Antibody Fv variants against a Tumebacillus protein

The target is the Halobacterial output domain-containing protein from Tumebacillus.

Target sequence: MTDTNNSHLDPLLEEEPIDDIDLLLLSWAQMAAIEMIVADEEAMEAKTDLVALLMTDYDVTDITLIERTYEHYEISFRQGGEVKTVRFDTSEVESIYDL

Starting antibody Fv, numbered sequentially along each chain: VH: EVQLVESGGGLVQPGGSLRLSCAASGFIFSRFSMNWVRQAPGKGLEWVGEIKKKSSGYTTHYAESVKGRFTISRDDSKNSLYLQMNSLKTEDTAVYYCARLFRFKYGGVLLYAVIEPWGQGTTVTVSS VL: DIVMTQTPLSLSVTPGQPASISCKSSQSLESRRGNTFLNWVLQKPGQSPQRLIYEVSNRTSGVPDRFSGSGSGTDFTLKISRVEAEDVGVYYCMQLLGRLTFGQGTKLEIK

The two are predicted to dock like this:
């Protein structure tokens, strides 16, 4: 959030690409959580489609679930040559089981 | 860079035919549904139709105003989307846009959707 | 098909003043999961449409924070807190839950 506030002061700065990425990575984590329980071809196809979109539109690759606890899922990914991580609440990710 | 470029627009008489193309680049074309949307002069956007991605069987859907006259097809090996327009009417005069659609569904529930990018458009004029 | 109804169809606004556009859908745009598939699209003069707001209230990257979206169910609003000259164009609400449908458009002009 604080990084996006610089755009009005310097028009040459790149806009933050985070607005869709968090939703897409959460969706990826939800499909990964399904795959922990059962081999699910729908989840596998959906995850493949998410990876394709993240790569082409956001330069995101190497998406990996590196930690799962009672409190959070931690996801690593590469963007612009840099390794980054994001965390999601386990309750938010695993709410997908209620579908 | 993800890009869509329409071509094939022009002037045609009522009752004539025209074929539009949309060239895609910068993404895995076969993994996305594609749409045609048109805009008559001075009017709003109107959905024309959709062709679904490969894994959804390439099924097509059309607006009632064009059903039976227009056919959407794609060639994934050429990264190309097509719109065959037959029995053209003056009401079909418009700028025609192609647009990429991503839908993320699980268990029959839509969880995410985006339509982006849009092409620059190609103009079709149907006039005597 | 889901009918989208926009009001007003035309706005003429003095620079620096706020603007508000209403969009109503003929049925709820919420999925069973609770996501709401309502977008706002801007078409600037001579350009193709571009996404402004997705899922009711989320700004596309690069969209100034003077644009805000709100609403739920069938009733949605786009607000511009201080209209600027580059905001001229036609604003469409659209839904992605079913077959794509658009509001009639709201033409924004500077007074």
């Amino acid at each position: 959030m604080t990084d996006t506030n610089n755009s009005h002061l310097d028009p040459l700065l790149e806009e933050e690409p985070i607005d869709d990425i968090d939703l897409l990575l959460l969706s990826w984590a939800q499909m990964a959580a399904i795959e922990m329980i059962v081999a699910d071809e729908e989840a596998m196809e959906a995850k493949t489609d998410l990876v394709a979109l993240l790569m082409t539109d956001y330069d995101v690759t190497d998406i990996t679930l590196i930690e799962r606890t009672y409190e959070h899922y931690e996801i690593s990914f590469r963007q612009g040559g840099e390794v980054k991580t994001v965390r999601f609440d386990t309750s938010e990710v695993e709410s997908i089981y209620d579908l | 860079e993800v890009q869509l470029v329409e071509s094939g627009g022009g002037l045609v008489q009522p009752g004539g035919s025209l074929r539009l193309s949309c060239a895609a680049s910068g993404f895995i074309f076969s993994r996305f549904s594609m749409n045609w949307v048109r805009q008559a002069p001075g009017k709003g956007l109107e959905w024309v139709g959709e062709i679904k991605k490969k894994s959804s069987g390439y099924t097509t859907h059309y607006a009632e105003s064009v059903k039976g006259r227009f056919t959407i097809s794609r060639d994934d090996s050429k990264n190309s989307l097509y719109l065959q327009m037959n029995s053209l009417k003056t009401e079909d005069t418009a700028v025609y846009y192609c647009a990429r659609l991503f839908r993320f569904k699980y268990g029959g529930v839509l969880l995410y959707a985006v339509i982006e990018p849009w092409g620059q458009g190609t103009t079709v004029t149907v006039s005597s | 098909d889901i009918v989208m109804t926009q009001t007003p169809l035309s706005l003429s606004v003095t620079p620096g003043q706020p603007a508000s556009i209403s969009c109503k859908s003929s049925q709820s745009l919420e999925s069973r999961r609770g996501n709401t598939f309502l977008n706002w699209v801007l078409q600037k003069p001579g350009q193709s449409p571009q996404r402004l707001i997705y899922e009711v209230s989320n700004r596309t990257s690069g969209v100034p924070d003077r644009f805000s979206g709100s609403g739920s169910g069938t009733d949605f609003t786009l607000k511009i807190s201080r209209v600027e000259a580059e905001d001229v164009g036609v604003y469409y609400c659209m839904q992605l839950l079913g077959r794509l449908t658009f509001g009639q458009g709201t033409k924004l002009e500077i007074k």

All structures and outcomes here are computed predictions, untested by experiment.

Heavy-chain Tyr106 lies against target Met31, Ile34, Asp40, Glu42, Ala43, Ile96 and Leu99, and hydrogen-bonds to Asp40. What does the mutation Y106W do to binding? Predicted strength is about the same, so the starting design remains the template. Tryptophan keeps the hydrogen bond and most of the packing, suggesting that either large aromatic with a polar group suits this patch.

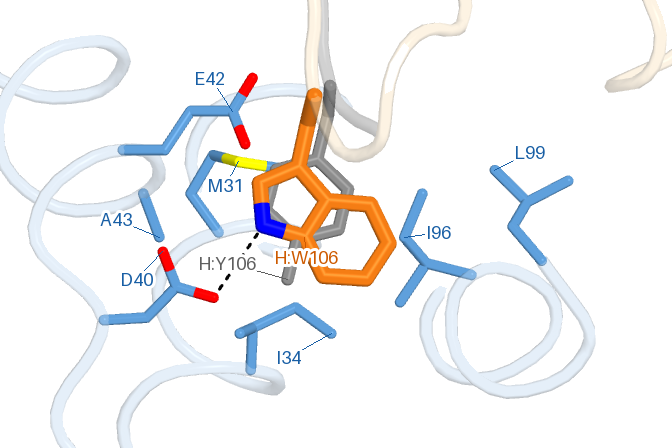
Heavy-chain Y106W near target Met31, Ile34 and Asp40, with the old side chain gray, the new one orange and target residues blue. Dashes in these pictures mark polar contacts in a single prediction; the text goes by what most predictions agree on, which may be fewer bonds.

Heavy-chain Arg100 forms a salt bridge with target Asp57, and the backbone of heavy-chain Gly107 hydrogen-bonds to target Glu42. Which way does binding move with R100H/G107Q? Sharply downward in the prediction, and the template stays. The variant cannot be placed reliably on the target, so its contacts are unknown. Histidine, shorter and mostly neutral, would probably lose the salt bridge, but either mutation could contribute.

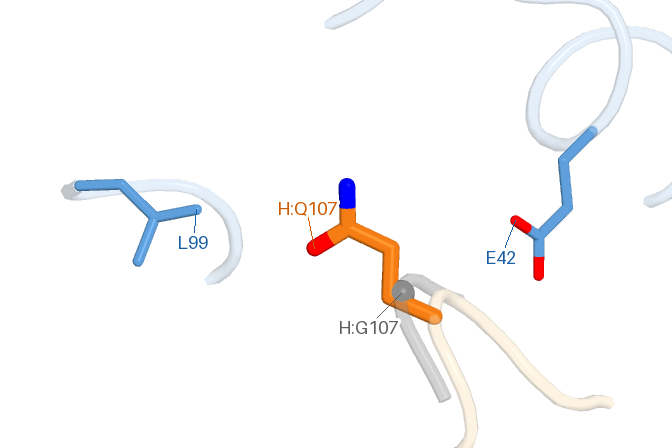
Heavy-chain G107Q with target Glu42 and Leu99.

Heavy-chain Lys52 has no lasting target contact, while heavy-chain Lys105 only grazes target Glu42 and Ala46. Would K52G/K105S hold the target more firmly? Yes, a firmer hold is predicted, and this variant becomes the template. Gly52 makes no lasting contact either, and Ser105 just brushes target Glu42. The contacts do not explain the gain or show which mutation supplies it.

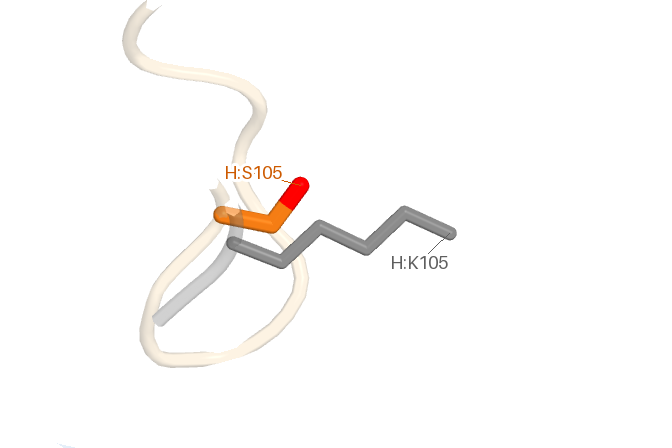
Heavy-chain K105S, with no target residue close enough to draw.

Heavy-chain Phe104 rests against target Ser27, Met31, Ala46 and Leu50. Would one expect F104P to bind less well than the template? No, much better binding is expected, and the mutation is carried forward. Proline only skims target Leu50, while heavy-chain Leu111 gains contact with target Met31 and light-chain Asn58 loses contact with target Ile18. Proline may stiffen the CDR-H3 loop in a useful shape, or removing the aromatic ring may let its neighbours settle.

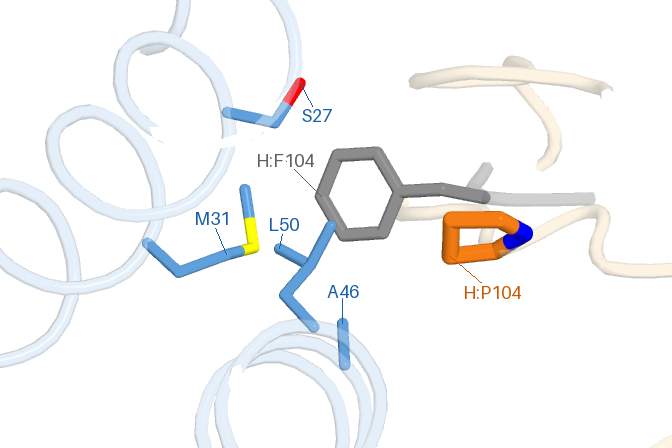
Heavy-chain F104P with target Ser27, Met31, Ala46 and Leu50.

Heavy-chain Phe102 sits against target Asp49, Leu50 and Leu53, and heavy-chain Ser105 lightly touches target Glu42 and Ala46. If F102Y/S105D were the only difference from the template, would binding remain the same? No, it is predicted to fall steeply, and both mutations are dropped. Tyr102 keeps the packing and adds hydrogen bonds to the target backbone at Asp49 and Leu50, while Asp105 puts a negative charge near target Glu42. Charge repulsion, the cost of burying a hydroxyl, or both could be responsible.

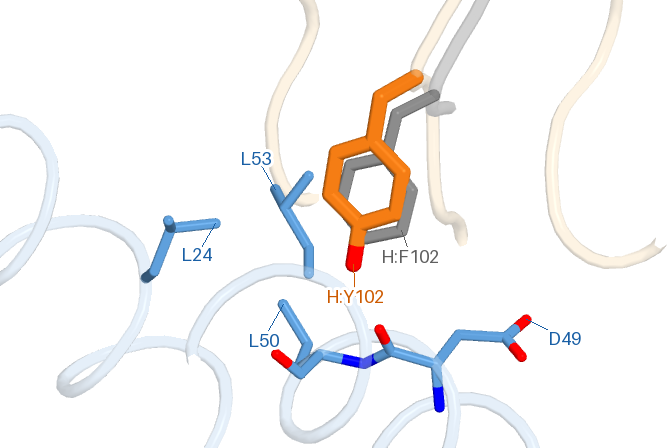
Heavy-chain F102Y with target Leu24, Asp49, Leu50 and Leu53.

Heavy-chain Phe27 leans on target Thr56, whereas light-chain Thr60 has no stable partner on the target. How does heavy-chain F27H/light-chain T60Y affect binding? Computed strength hardly changes, and the template is kept. His27 only grazes Thr56, and Tyr60 remains unengaged. Heavy-chain Ile28 gains packing against target Ala52, Met55 and Thr56, while light-chain Tyr54 loses its hydrogen bonds to target Asp20, so gains and losses may cancel.

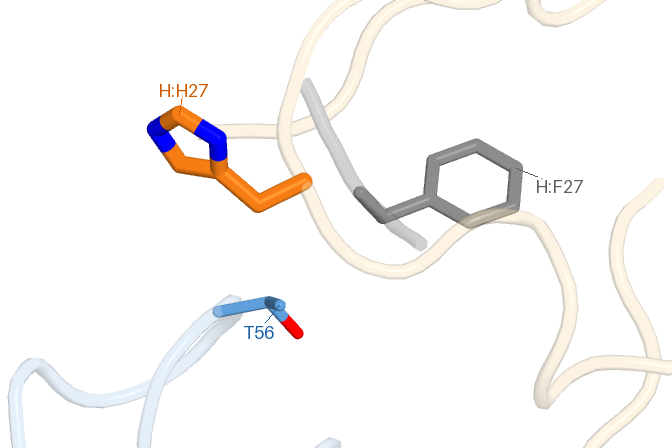
Heavy-chain F27H with target Thr56.

Heavy-chain Gly108 brushes target Glu42, and light-chain Arg59 just reaches target Asp19. Where does binding go with heavy-chain G108A/light-chain R59K? It stays roughly flat in the model, leaving the template unchanged. Neither new residue keeps a steady contact, though heavy-chain Val109 now meets target Leu99. The original contacts were probably too slight to matter much.

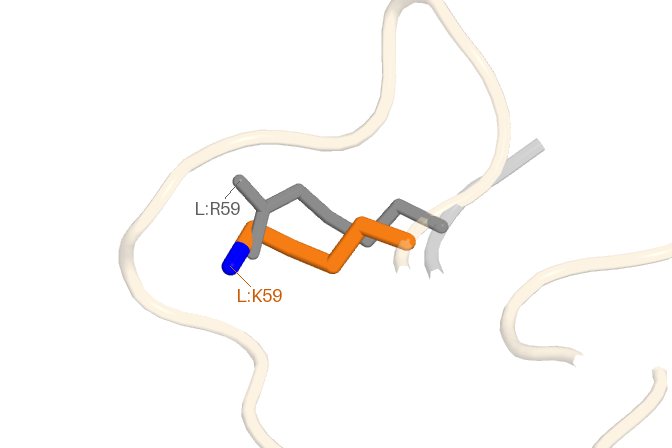
Light-chain R59K, with no target residue near enough to show.

Heavy-chain Gly107 bonds through its backbone to target Glu42, and light-chain Arg32 skims target Leu99. Would heavy-chain G107K/light-chain R32Y tighten the grip? No, the modelled grip is about as firm as before, and neither mutation is adopted. Lys107 retains the backbone bond. Tyr32 and heavy-chain Val109 settle against target Leu99 as light-chain Arg33 leaves it, possibly an even exchange.

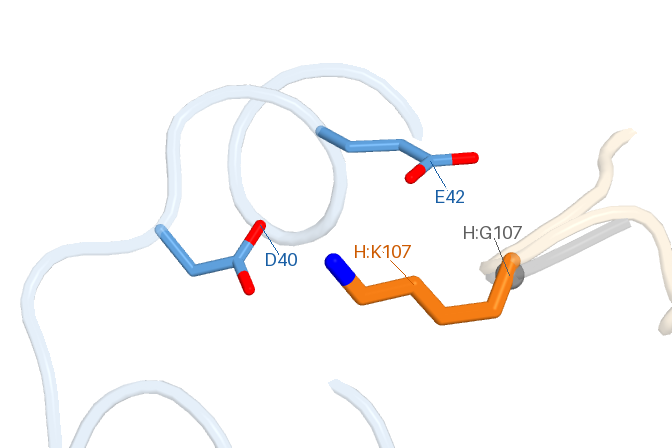
Heavy-chain G107K with target Asp40 and Glu42.

The ring of heavy-chain Phe102 spans target Asp49, Leu50 and Leu53. Should one anticipate weaker binding from F102I? Yes, far weaker binding is predicted, so the template stands. Isoleucine reaches only Leu53, and the antibody shifts on the target. New contacts from heavy-chain Pro104 to target Leu50 and heavy-chain Val109 to target Leu99 apparently cannot replace a broad, flat ring lying along the helix.

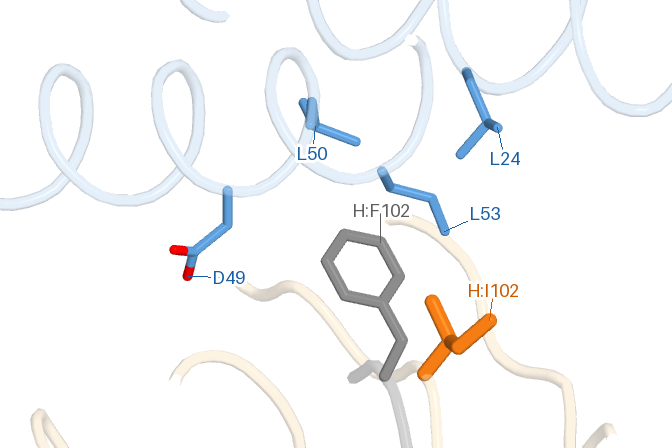
Heavy-chain F102I with target Leu24, Asp49, Leu50 and Leu53.

Heavy-chain Tyr106 covers the patch around target Met31 and Ile34 and hydrogen-bonds to Asp40. Light-chain Arg33 hydrogen-bonds to target Ser27 and Gln30 and touches Leu99. Would binding hold steady with heavy-chain Y106E/light-chain R33Q? No, a large drop is computed, and the variant is set aside. Neither new residue engages the target steadily, and the antibody sits differently. Glutamate probably suits the greasy, acid-edged patch poorly, although the loss of Arg33 may also count.

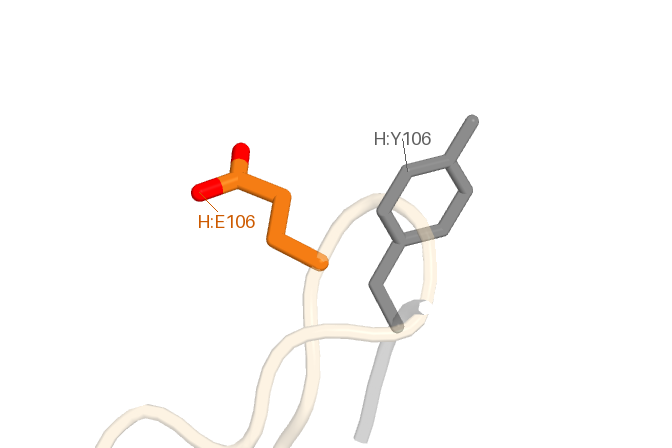
Heavy-chain Y106E, with the old binder overlaid on the new pose and no target residue close enough to draw.

Heavy-chain Gly107 offers target Glu42 a backbone hydrogen bond. What is the impact of G107E alone? Predicted binding is essentially unaffected, and the template stays. The bond survives even though glutamate brings a like charge near target Asp40 and Glu42. This position seems to work mainly through its backbone.

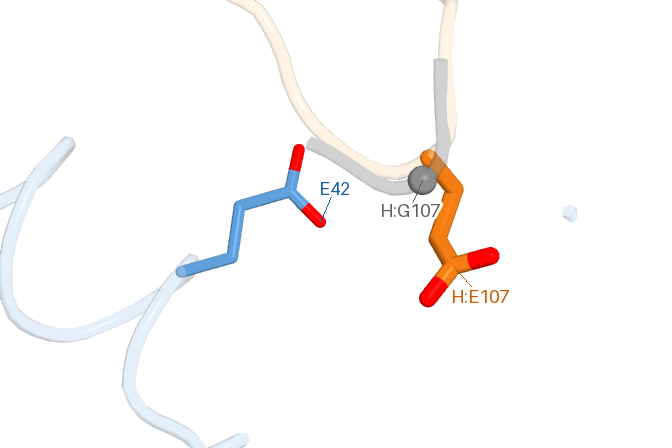
Heavy-chain G107E with target Glu42.

Heavy-chain Arg100 pairs with target Asp57, while light-chain Gly34 makes no regular contact. In which direction does heavy-chain R100N/light-chain G34S move binding? Far downward, the model predicts, and the template is retained. Neither new residue holds the target. Heavy-chain Phe27 also loses target Thr56, while heavy-chain Tyr112 gains contact with target Asp20. The missing salt bridge is the likeliest cause, since both variants lacking Arg100 fare badly, though each carries a second mutation.

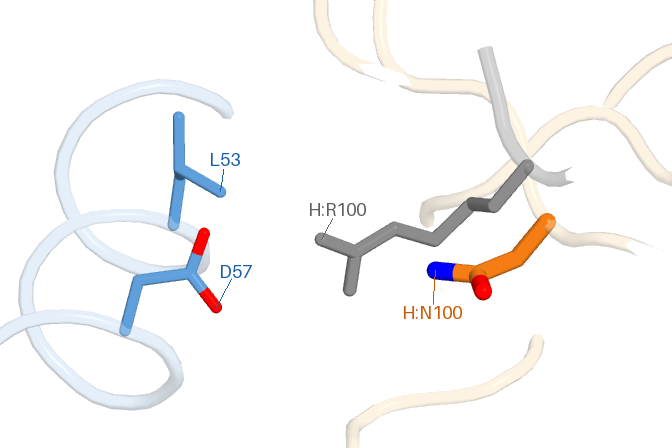
Heavy-chain R100N with target Leu53 and Asp57.

Heavy-chain Arg31 forms a salt bridge with target Asp49, and light-chain Arg33 contacts target Ser27, Gln30 and Leu99. Would the antibody hold on more firmly with heavy-chain R31K/light-chain R33K? No, a similar hold is predicted, so the template is unchanged. Lys31 keeps the bridge and touches target Ala52. Lys33 keeps the hydrogen bonds to Ser27 and Gln30, while heavy-chain Val109 takes over the Leu99 contact. Lysine appears to preserve the chemistry that arginine supplies.

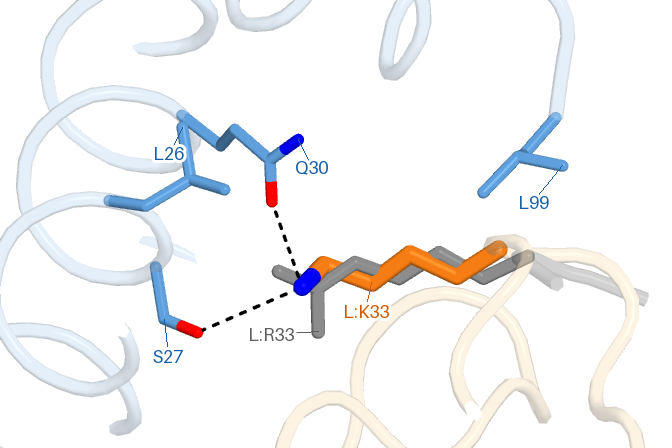
Light-chain R33K with target Leu26, Ser27, Gln30 and Leu99.

Heavy-chain Gly107 bonds to target Glu42, while light-chain Arg33 bonds to target Ser27 and Gln30 and rests on Leu99. Would one expect heavy-chain G107K/light-chain R33L to bind less well? No, better binding is expected, and this variant becomes the template. Lys107 keeps the backbone bond and touches target Leu99, which heavy-chain Val109 and light-chain Arg32 now also contact. Leu33 trades hydrogen bonds for packing against target Ile96 and Leu99. Better cover of this hydrophobic patch may explain the gain. The earlier neutral variant containing G107K hints that leucine matters, but neither mutation is tested alone.

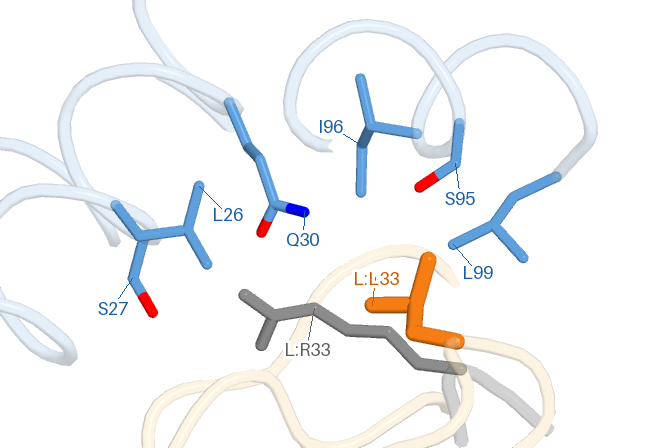
Light-chain R33L with target Ser27, Gln30, Ile96 and Leu99.

Heavy-chain Pro104 grazes target Leu50, and heavy-chain Lys107 contacts target Glu42 and Leu99. If P104Y/K107G were the only difference, would binding stay the same? No, it is predicted to decrease greatly, and the template stands. Tyr104 hydrogen-bonds to target Ser27 and packs where phenylalanine did, while Gly107 keeps only the backbone bond. Heavy-chain Leu111 loses target Ser27 and Met31 and gains Ile96, amid other changes around target Leu99. An aromatic ring at 104 may displace Leu111, consistent with F104P, although losing Lys107 could contribute.

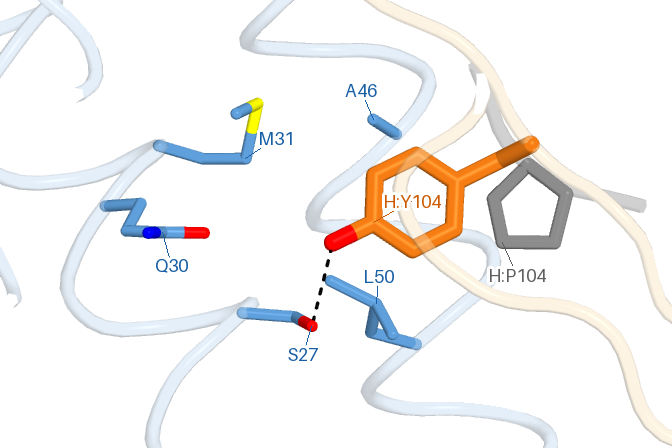
Heavy-chain P104Y with target Ser27, Gln30, Met31, Ala46 and Leu50.

The best design overall carries heavy-chain K52G/F104P/K105S/G107K and light-chain R33L. Its interface is modelled with confidence, and it is predicted to bind far better than the start.

Final sequence: VH: EVQLVESGGGLVQPGGSLRLSCAASGFIFSRFSMNWVRQAPGKGLEWVGEIGKKSSGYTTHYAESVKGRFTISRDDSKNSLYLQMNSLKTEDTAVYYCARLFRPSYKGVLLYAVIEPWGQGTTVTVSS VL: DIVMTQTPLSLSVTPGQPASISCKSSQSLESRLGNTFLNWVLQKPGQSPQRLIYEVSNRTSGVPDRFSGSGSGTDFTLKISRVEAEDVGVYYCMQLLGRLTFGQGTKLEIK

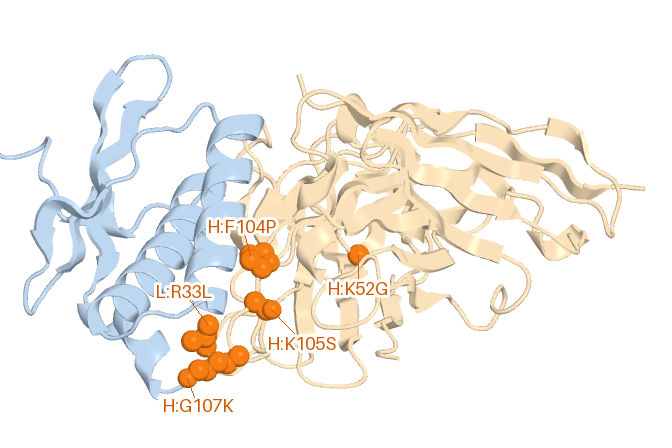
The final complex, with the target pale blue, the binder pale orange and side chains that differ from the start as orange spheres.

What does this target want from a binder? The predictions favor positive side chains opposite its aspartates, especially heavy-chain Arg100 at target Asp57. Heavy-chain Arg31 and Lys53 pair with target Asp49, and light-chain Arg51 with target Asp20, though no variant removes these charges. For the hydrophobic patches, they favor phenylalanine at heavy-chain 102, tyrosine or tryptophan at heavy-chain 106, and light-chain Leu33 together with heavy-chain Lys107 around target Leu99.

At heavy-chain 104 they favor proline over an aromatic ring, even though the ring touches more of the target. They argue against isoleucine at heavy-chain 102 and, less certainly because the mutations come in pairs, against losing the charge at heavy-chain 100 or placing acids at 105 and 106. An acid is tolerated at heavy-chain 107, where the backbone makes the hydrogen bond.